Mutational refinement of a minibinder against a bacterial fatty acid metabolism regulator

The target of this study was the fatty acid metabolism regulator protein of Paracoccus albicereus. Its site was a largely helical surface with adjoining loops, and the binder was a 73-residue miniprotein of three helices. All structures and effects on binding described here were inferred by computation, and none was measured.

Target sequence: MGYDAASVNDIAREAGVSKGTIYVYFSSKEDLFEELMDEVRESLFRELEAELERPGTLKDRLLRYATVLATRLCSDRVIRAHRVIIGVTERMPEIGARFYDRGATRGTRLLVGFLEPEVAAGRLTIPDIPLAASQFFELCMVGLFRPRLLGHMPAPPTEAEVARIVSAGVDMFLCRYSAPVGR

Starting binder sequence: GQEEIKKYIIEVLDLIKMFISEKNYEKIKKLGEKLINSDEPITKKKLDKLMKAVRQEFRNDNDEDDFLDKQKQ

Modelled complex:
């Protein structure tokens, strides 16, 4: 219930349209933007789930998940979306939080669900699984997302650049969290 | 009123301009300016038509994103 609710109500009365209709079409330009980005996000999560479902070793599955994630997050459209959201977050923190929850939080939760069985089976030793999932995200985005976001890298990274960064991040993650030999 | 509705349309145009190609933006811009410059009241039907065009041109621009399509092949 932000302060925009009163403004939307005033517009609805003057235009002769219902309040519910106005919220769908006129609540704010930031809400419209996030609606449009939902289609992009659903395509991403469908792809991420498919890559985790494909057969492979723990390492192979992590590599595929991270490759898709890094590639899609560094695309022009996703980068432009993040710049817009960052620009309005101080004025409209609920919109920034929702954007984060629908993207980054959802992606991290998917990875937690993948890691939990590996820990239960003793293949990984992770005291704080949600933290480890967040660390994994950052390791696989290092040198990619922030330079893209801030314009230092003006075009999306090549497949080879993504593969190099993701491979190093996965190796570092497994070095920290793989169970010791003989377990 | 009608002036607030016109202001909202301008805000939508400014937002979409940042995210789609100039070609696809010009199509939406023409539709939006027709509504803003008309002496006729902007009705729900006219707004629905504009917003449908906004969503369609956003999809058209997304389909032109060759990078995302190549990742699925």
């Amino acid at each position: 219930m932000g302060y925009d609710a009163a403004s939307v109500n005033d517009i609805a009365r003057e235009a002769g349209v219902s309040k519910g209709t106005i919220y769908v079409y006129f609540s704010s330009k930031e809400d419209l933007f996030e609606e449009l980005m939902d289609e992009v996000r659903e395509s991403l999560f469908r792809e991420l789930e498919a890559e985790l479902e494909r057969p492979g070793t723990l390492k192979d599955r992590l590599l595929r998940y991270a490759t898709v994630l890094a590639t899609r997050l560094c695309s022009d459209r996703v980068i432009r979306a993040h710049r817009v959201i960052i620009g309005v977050t101080e004025r409209m923190p609920e919109i920034g939080a929702r954007f984060y929850d629908r993207g980054a939080t959802r992606g991290t939760r998917l990875l937690v669900g993948f890691l939990e069985p590996e820990v239960a089976a003793g293949r990984l030793t992770i005291p704080d699984i949600p933290l480890a999932a967040s660390q994994f995200f950052e390791l696989c985005m290092v040198g990619l997302f922030r330079p893209r976001l801030l314009g230092h890298m003006p075009a999306p990274p090549t497949e080879a650049e993504v593969a190099r960064i993701v491979s190093a991040g996965v190796d570092m993650f497994l070095c920290r969290y793989s169970a010791p030999v003989g377990r | 009123g009608q002036e607030e509705i016109k202001k909202y349309i301008i805000e939508v145009l400014d937002l979409i301009k940042m995210f789609i190609s100039e070609k696809n933006y010009e199509k939406i811009k023409k539709l939006g300016e027709k509504l803003i410059n008309s002496d006729e009241p902007i009705t729900k039907k006219k707004l629905d038509k504009l917003m449908k065009a906004v969503r369609q041109e956003f999809r058209n621009d997304n389909d032109e994103d060759d990078f995302l399509d190549k990742q699925k092949q």

In the starting model, binder helices 1 and 3 faced the target. Each candidate was made from, and compared with, the best design so far, termed the parent sequence. Mutations always refer to the binder.

The first candidate combined Glu11 to Arg, Ile16 to Leu and Phe19 to Ala in helix 1, and showed reduced predicted binding. It could not be placed reliably on the target. Phe19 had rested against target Phe33 and Arg80, whereas the other two residues made only marginal contact, so loss of the ring was a plausible but unisolated cause.

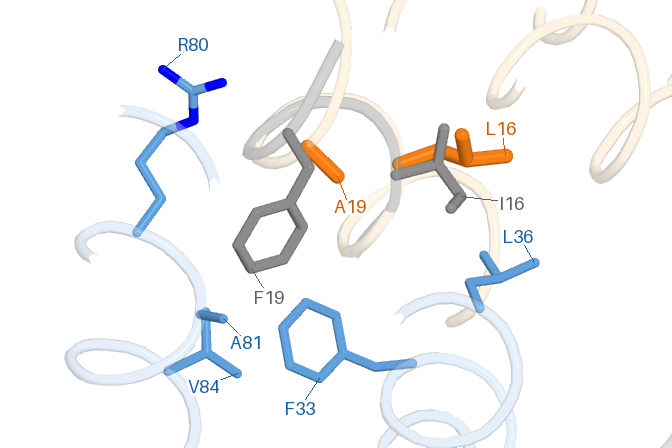
Phe19 to Ala and Ile16 to Leu are overlaid on the earlier pose near target Phe33, Leu36 and Arg80, with old side chains gray, new ones orange and target residues blue. Throughout, dashed lines are the polar contacts of just the one model drawn; the description keeps to bonds found in a majority of the models.

Introduced alone, Glu11 to Ser was predicted to be neutral for binding. The glutamate had only grazed target Lys29, and serine grazed target Tyr3 and Lys29, suggesting that the negative charge contributed little in this pose.

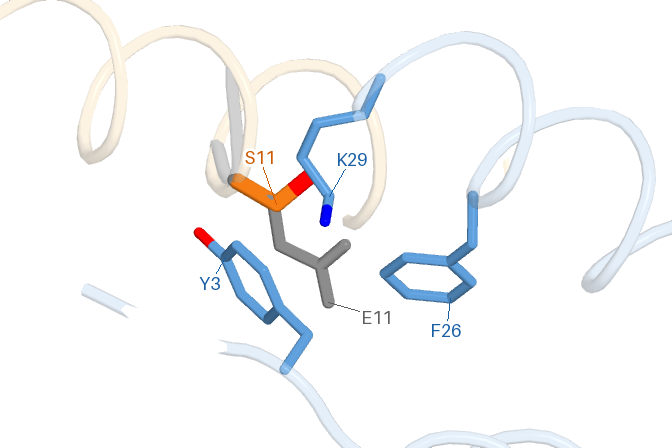
Glu11 to Ser is shown near target Tyr3 and Lys29, with the old binder overlaid on the new pose.

The computed effect of Glu4 to Phe, Glu11 to Arg and Arg55 to Asp was unfavorable, and no dependable complex emerged. Replacing Glu4 removed a like charge near target Glu14. However, Arg55 in helix 3 had formed a salt bridge with target Glu35, which aspartate would be expected to repel, and the arginine at position 11 may have been repelled by target Lys29.

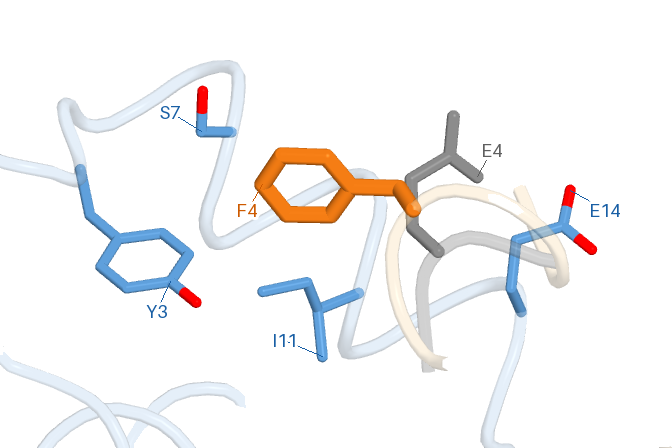
Glu4 to Phe is shown with target Ile11 and Glu14.

With Tyr8 to Met and Asp65 to Ser, predicted affinity was similar to that of the parent sequence. Tyr8 in helix 1 had lain against target Tyr25 and Phe26 and hydrogen-bonded to the backbone of the former. Methionine kept only the Phe26 contact, a loss perhaps offset by new packing of binder Val54 against target Leu36. Position 65 made no persistent contact in either form.

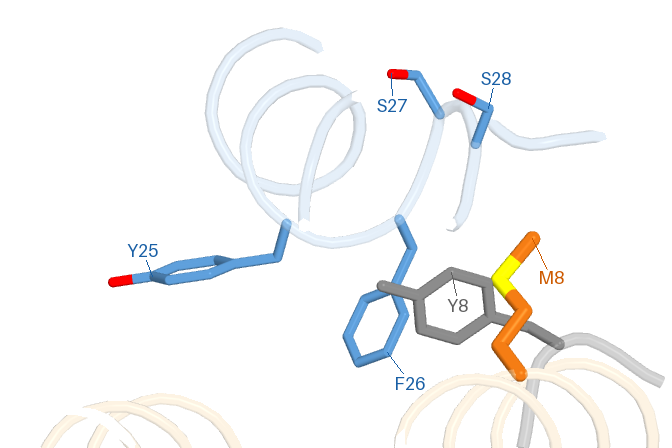
Tyr8 to Met is shown with target Tyr25 and Phe26.

The candidate carrying Leu15 to Val, Asp48 to Phe and Arg55 to His showed essentially unchanged predicted binding. Valine retained the contacts with target Lys29 and Phe33 and added Leu32, while Phe48 reached target Ile11 and Ile22. His55 exchanged the salt bridge to target Glu35 for hydrogen bonds to target Tyr25 and Glu39. The additional contacts thus brought no net benefit.

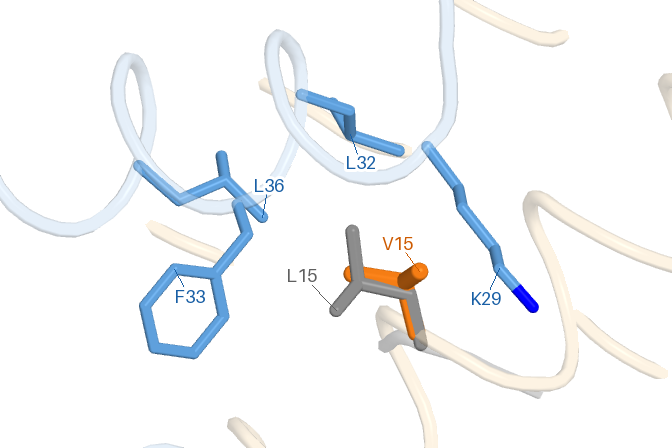
Leu15 to Val is shown with target Lys29, Leu32 and Phe33, the old binder overlaid on the new pose.

Introduced together, Tyr8 to Leu, Arg59 to Gln and Leu68 to Ile were a predicted setback, leaving no credible binding mode. Leucine could not supply the hydrogen bond made by tyrosine, and neutral glutamine could not preserve the salt bridge to target Glu39. Either loss might have been responsible, as might disturbed packing between binder position 68 and target Arg72.

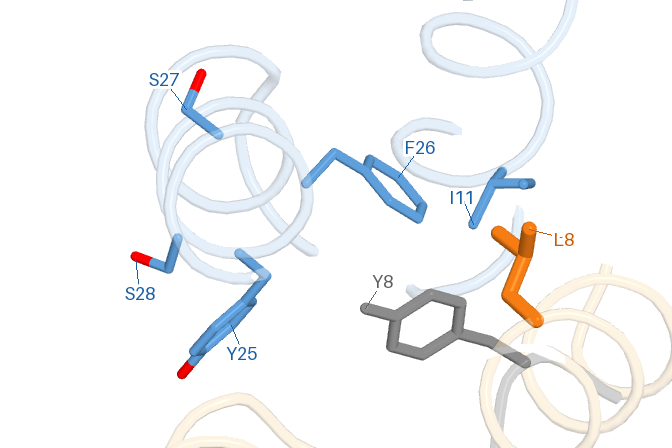
Tyr8 to Leu is shown with target Tyr25, Phe26 and Ser27.

For Leu47 to Phe with Asp61 to Ser, both in helix 3, the computed effect was favorable. In a shifted pose, the larger ring kept the contact with target Phe26 and extended to Val24, while serine gave up a salt bridge to target Arg77. Broader hydrophobic packing may have outweighed that loss, although the mutations were not separated. This candidate became the parent sequence.

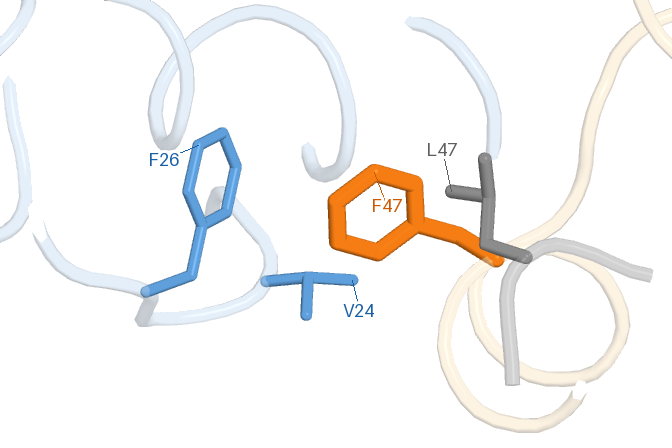
Leu47 to Phe is shown with target Val24 and Phe26.

Ile5 to Val, in helix 1, gave a predicted affinity similar to that of the new parent sequence. Isoleucine no longer had a stable contact in this background. Valine met target Val24, but binder Glu11 left target Lys29, and the two changes may have cancelled.

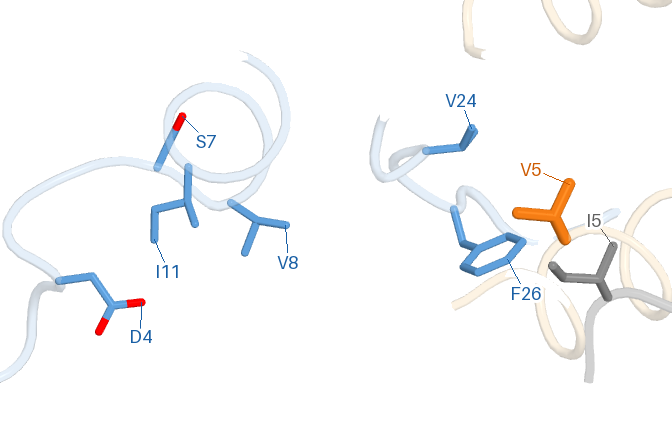
Ile5 to Val is shown with target Ile11, Val24 and Phe26.

The Tyr8 to His and Met51 to Ser candidate showed reduced predicted binding and had no well-defined placement. In the parent sequence, Tyr8 contacted target Phe26 and Lys29 and hydrogen-bonded to the backbone of target Ser27, while Met51 covered target Leu32. The smaller, more polar replacements probably weakened packing from one or both helices.

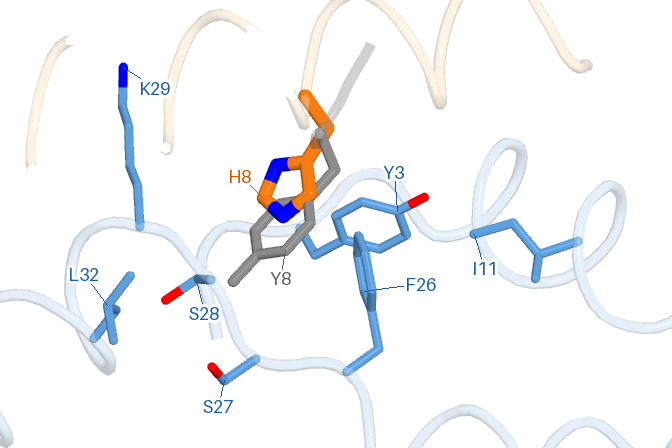
Tyr8 to His is shown with target Phe26, Ser27 and Lys29.

In combination, Ile5 to Glu, Phe19 to Leu and Gln71 to Asn were a setback for modelled binding, and the complex could not be resolved with confidence. Only Phe19 had been steadily engaged, lying among target Phe33, Arg80, Ala81 and Val84 with its backbone hydrogen-bonded to target Arg77. Those contacts alone could not establish which mutation was responsible.

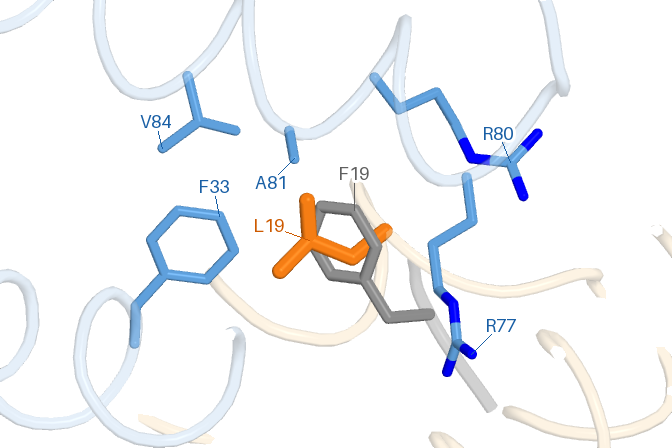
Phe19 to Leu is shown with target Phe33, Arg80, Ala81 and Val84.

The computed effect of Arg59 to Val, Asn62 to Tyr and Phe67 to Trp, all in helix 3, was essentially null. Valine traded a salt bridge to target Glu39 for packing against Glu39 and Val40. Tyrosine lay against target Val40, Arg77 and Val78 without the former hydrogen bond to Arg77, and tryptophan reached target Thr71. Binder Arg55 switched from target Glu35 to Glu39, and binder Tyr8 lost its hydrogen bond, so the added packing may simply have balanced lost polar contacts.

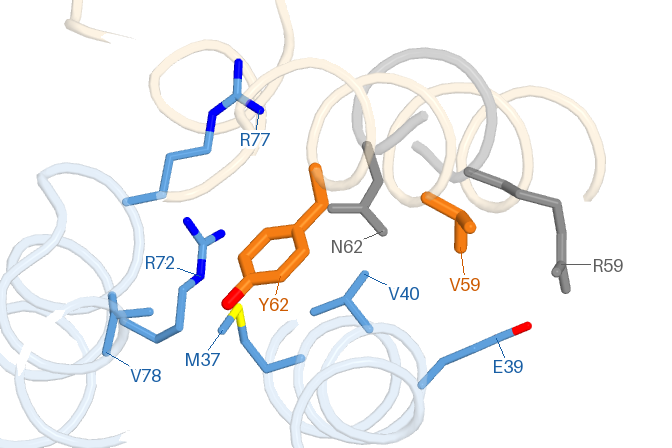
Asn62 to Tyr and Arg59 to Val are shown with target Glu39, Val40, Arg77 and Val78.

With Phe19 to Leu alone, predicted affinity was higher, and the mutation was carried forward. Leucine kept the nonpolar contacts with target Phe33, Ala81 and Val84 but released target Arg77 and Arg80, and binder Phe58 settled against Arg77. Leucine apparently fitted this patch well. The earlier setback that included this mutation therefore seemed to involve Ile5 to Glu or Gln71 to Asn, despite their positions lacking stable contacts.

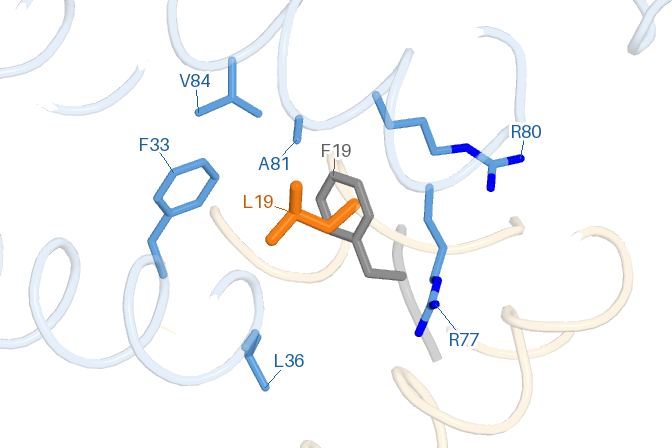
Phe19 to Leu is shown with target Phe33, Arg77, Ala81 and Val84.

The Leu19 to Val candidate showed reduced predicted binding. Valine still met target Phe33 and Ala81 but contacted Arg77 in place of Val84. As the pose moved, binder Tyr8 and Asn62 lost their packing against target Ser28 and Arg77, respectively. The shorter side chain was probably unable to span the patch as leucine had.

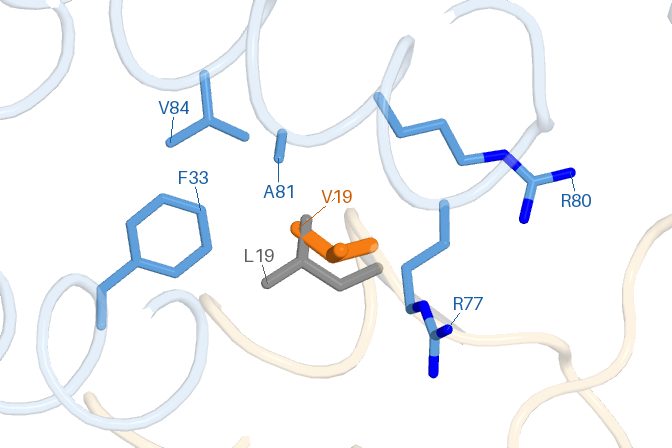
Leu19 to Val is shown with target Phe33, Ala81 and Val84, the old binder overlaid on the new pose.

Introduced together, Met18 to Gln, Asp69 to Asn and Lys72 to Arg were a predicted improvement, and all three entered the parent sequence. In helix 1, glutamine rested against target Val84 just as methionine had. In helix 3, position 69 remained disengaged, and Arg72 gained only a glancing contact with target Pro156 and Pro157. The pose shifted, but these contacts did not explain the gain.

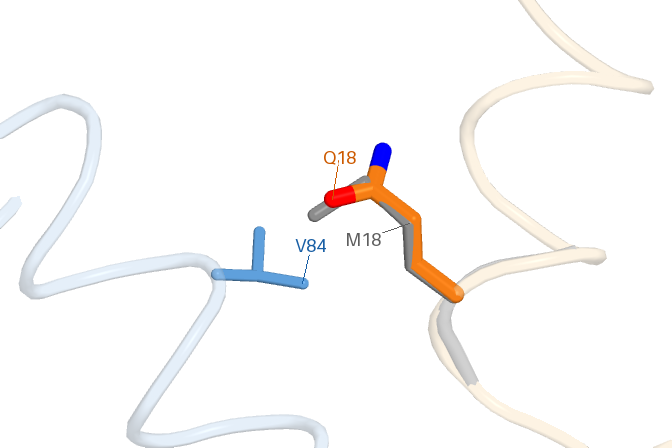
Met18 to Gln is shown with target Val84, the old binder overlaid on the new pose.

The computed effect of Tyr8 to Leu alone was unfavorable. Tyrosine had contacted target Phe26 and hydrogen-bonded to the backbone of target Ser27, whereas leucine only brushed target Val24. A new salt bridge from binder Asp65 to target Arg80 did not compensate. Since methionine had been tolerated earlier, reach toward the target may have mattered at least as much as the hydrogen bond.

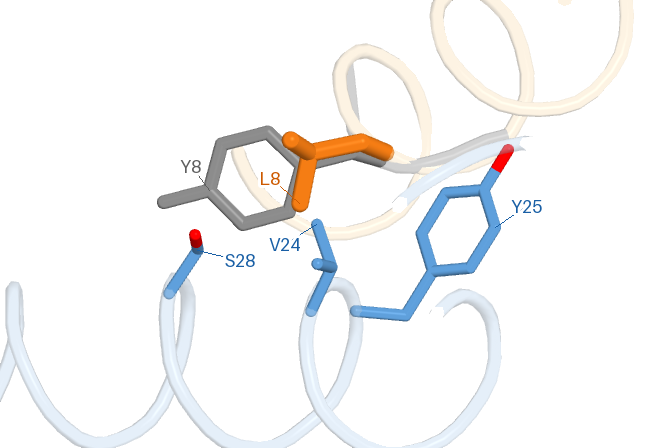
Tyr8 to Leu is shown with target Val24, Tyr25 and Ser28, the old binder overlaid on the new pose.

With Ile20 to Leu and Asp65 to Glu, predicted affinity was similar to that of the parent sequence. Position 20, in the loop after helix 1, went from marginal contact with target Arg80 to a hydrogen bond through its own backbone. In helix 3, Asp65 had merely sat near the like charge of target Asp76. The longer glutamate stayed near that charge but lay against target Ser75, Asp76 and Arg77, hydrogen-bonded to the backbone of the last two and formed a salt bridge with Arg77. Binder Phe58 and Asn62 lost hydrogen bonds to that arginine, possibly offsetting the gains.

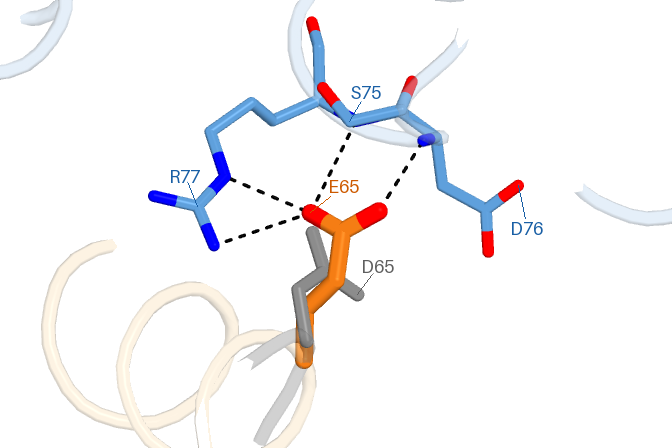
Asp65 to Glu is shown with target Ser75, Asp76 and Arg77.

The Leu31 to Ala and Asp65 to Glu candidate showed improved predicted binding and became the parent sequence. Glu65 made nearly the same contacts as in the preceding candidate, and binder Asp66 paired with target Arg77 in both. Here, however, the backbone of binder Asn62 also bonded to that arginine, and binder Leu19 regained target Val84. Position 31 in helix 2 had no lasting target contact before or after, so alanine may have acted indirectly, by altering how the helices sat. Neither mutation was examined alone.

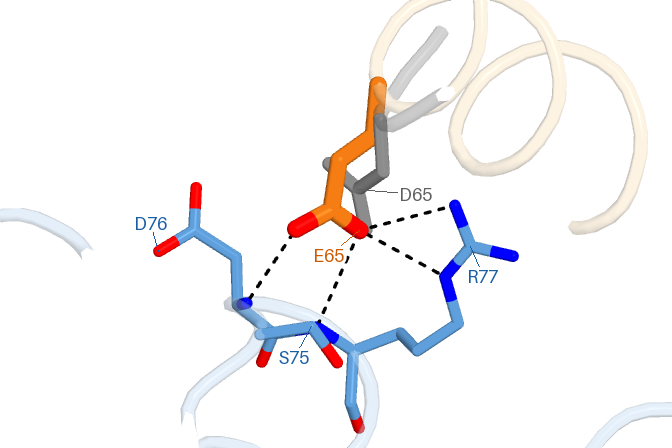
Asp65 to Glu is shown beside target Ser75, Asp76 and Arg77.

Introduced into this binder, Glu33 to Ile was a setback for predicted binding. Neither side chain at this helix 2 position engaged the target steadily, yet the pose moved. Target Arg77 lost its bonds to binder Asn62 and Asp66 and returned to binder Phe58, which suggested an indirect disruption of the polar network.

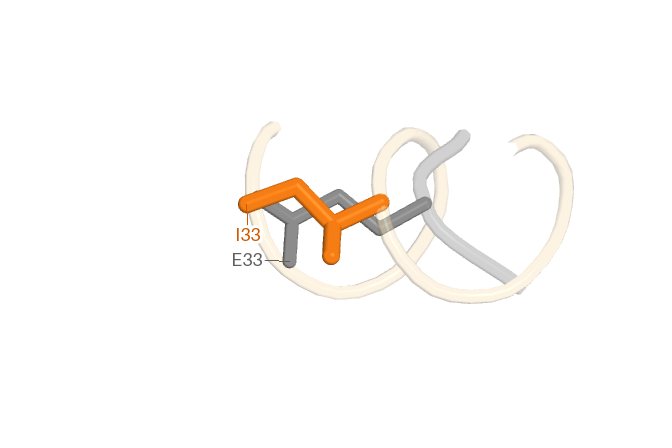
Glu33 to Ile is shown, with no target residue close enough to be drawn.

The best design overall was therefore the Leu31 to Ala and Asp65 to Glu candidate, which also inherited Met18 to Gln, Phe19 to Leu, Leu47 to Phe, Asp61 to Ser, Asp69 to Asn and Lys72 to Arg. Its predicted binding was far better than that of the starting binder, and its interface was modelled with confidence.

Final binder sequence: GQEEIKKYIIEVLDLIKQLISEKNYEKIKKAGEKLINSDEPITKKKFDKLMKAVRQEFRNSNDEEDFLNKQRQ

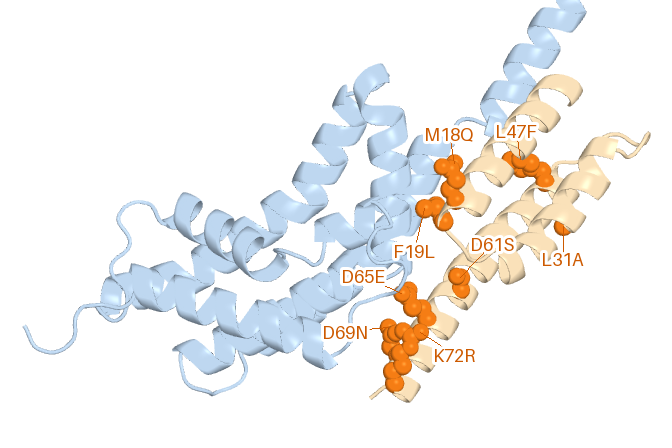
The whole final complex is shown with the target pale blue, the binder pale orange and side chains differing from the start as orange spheres.

Taken together, the predictions favored a hydrophobic center built from helices 1 and 3. Binder Val12, Leu15 and Met51 gathered around target Leu32, Phe58 covered target Leu36, Met37 and Val40, and Phe47 met target Val24 and Tyr25. At position 19, leucine was preferred to phenylalanine or valine against target Phe33, Ala81 and Val84. Position 8 was well served by tyrosine, which reached the backbone of target Ser27. Around this center, the favored design offered complementary charges, with Arg55 and Arg59 facing target Glu35 and Glu39, and Glu65 and Asp66 joining Asn62 at target Arg77, although individual salt bridges could be traded for other contacts. The predictions disfavored leucine at position 8, valine at 19 and isoleucine at 33, the last despite its distance from the interface. Less certainly, because these appeared only in combinations, they argued against arginine at 11, aspartate at 55 and smaller polar residues at 8 and 51.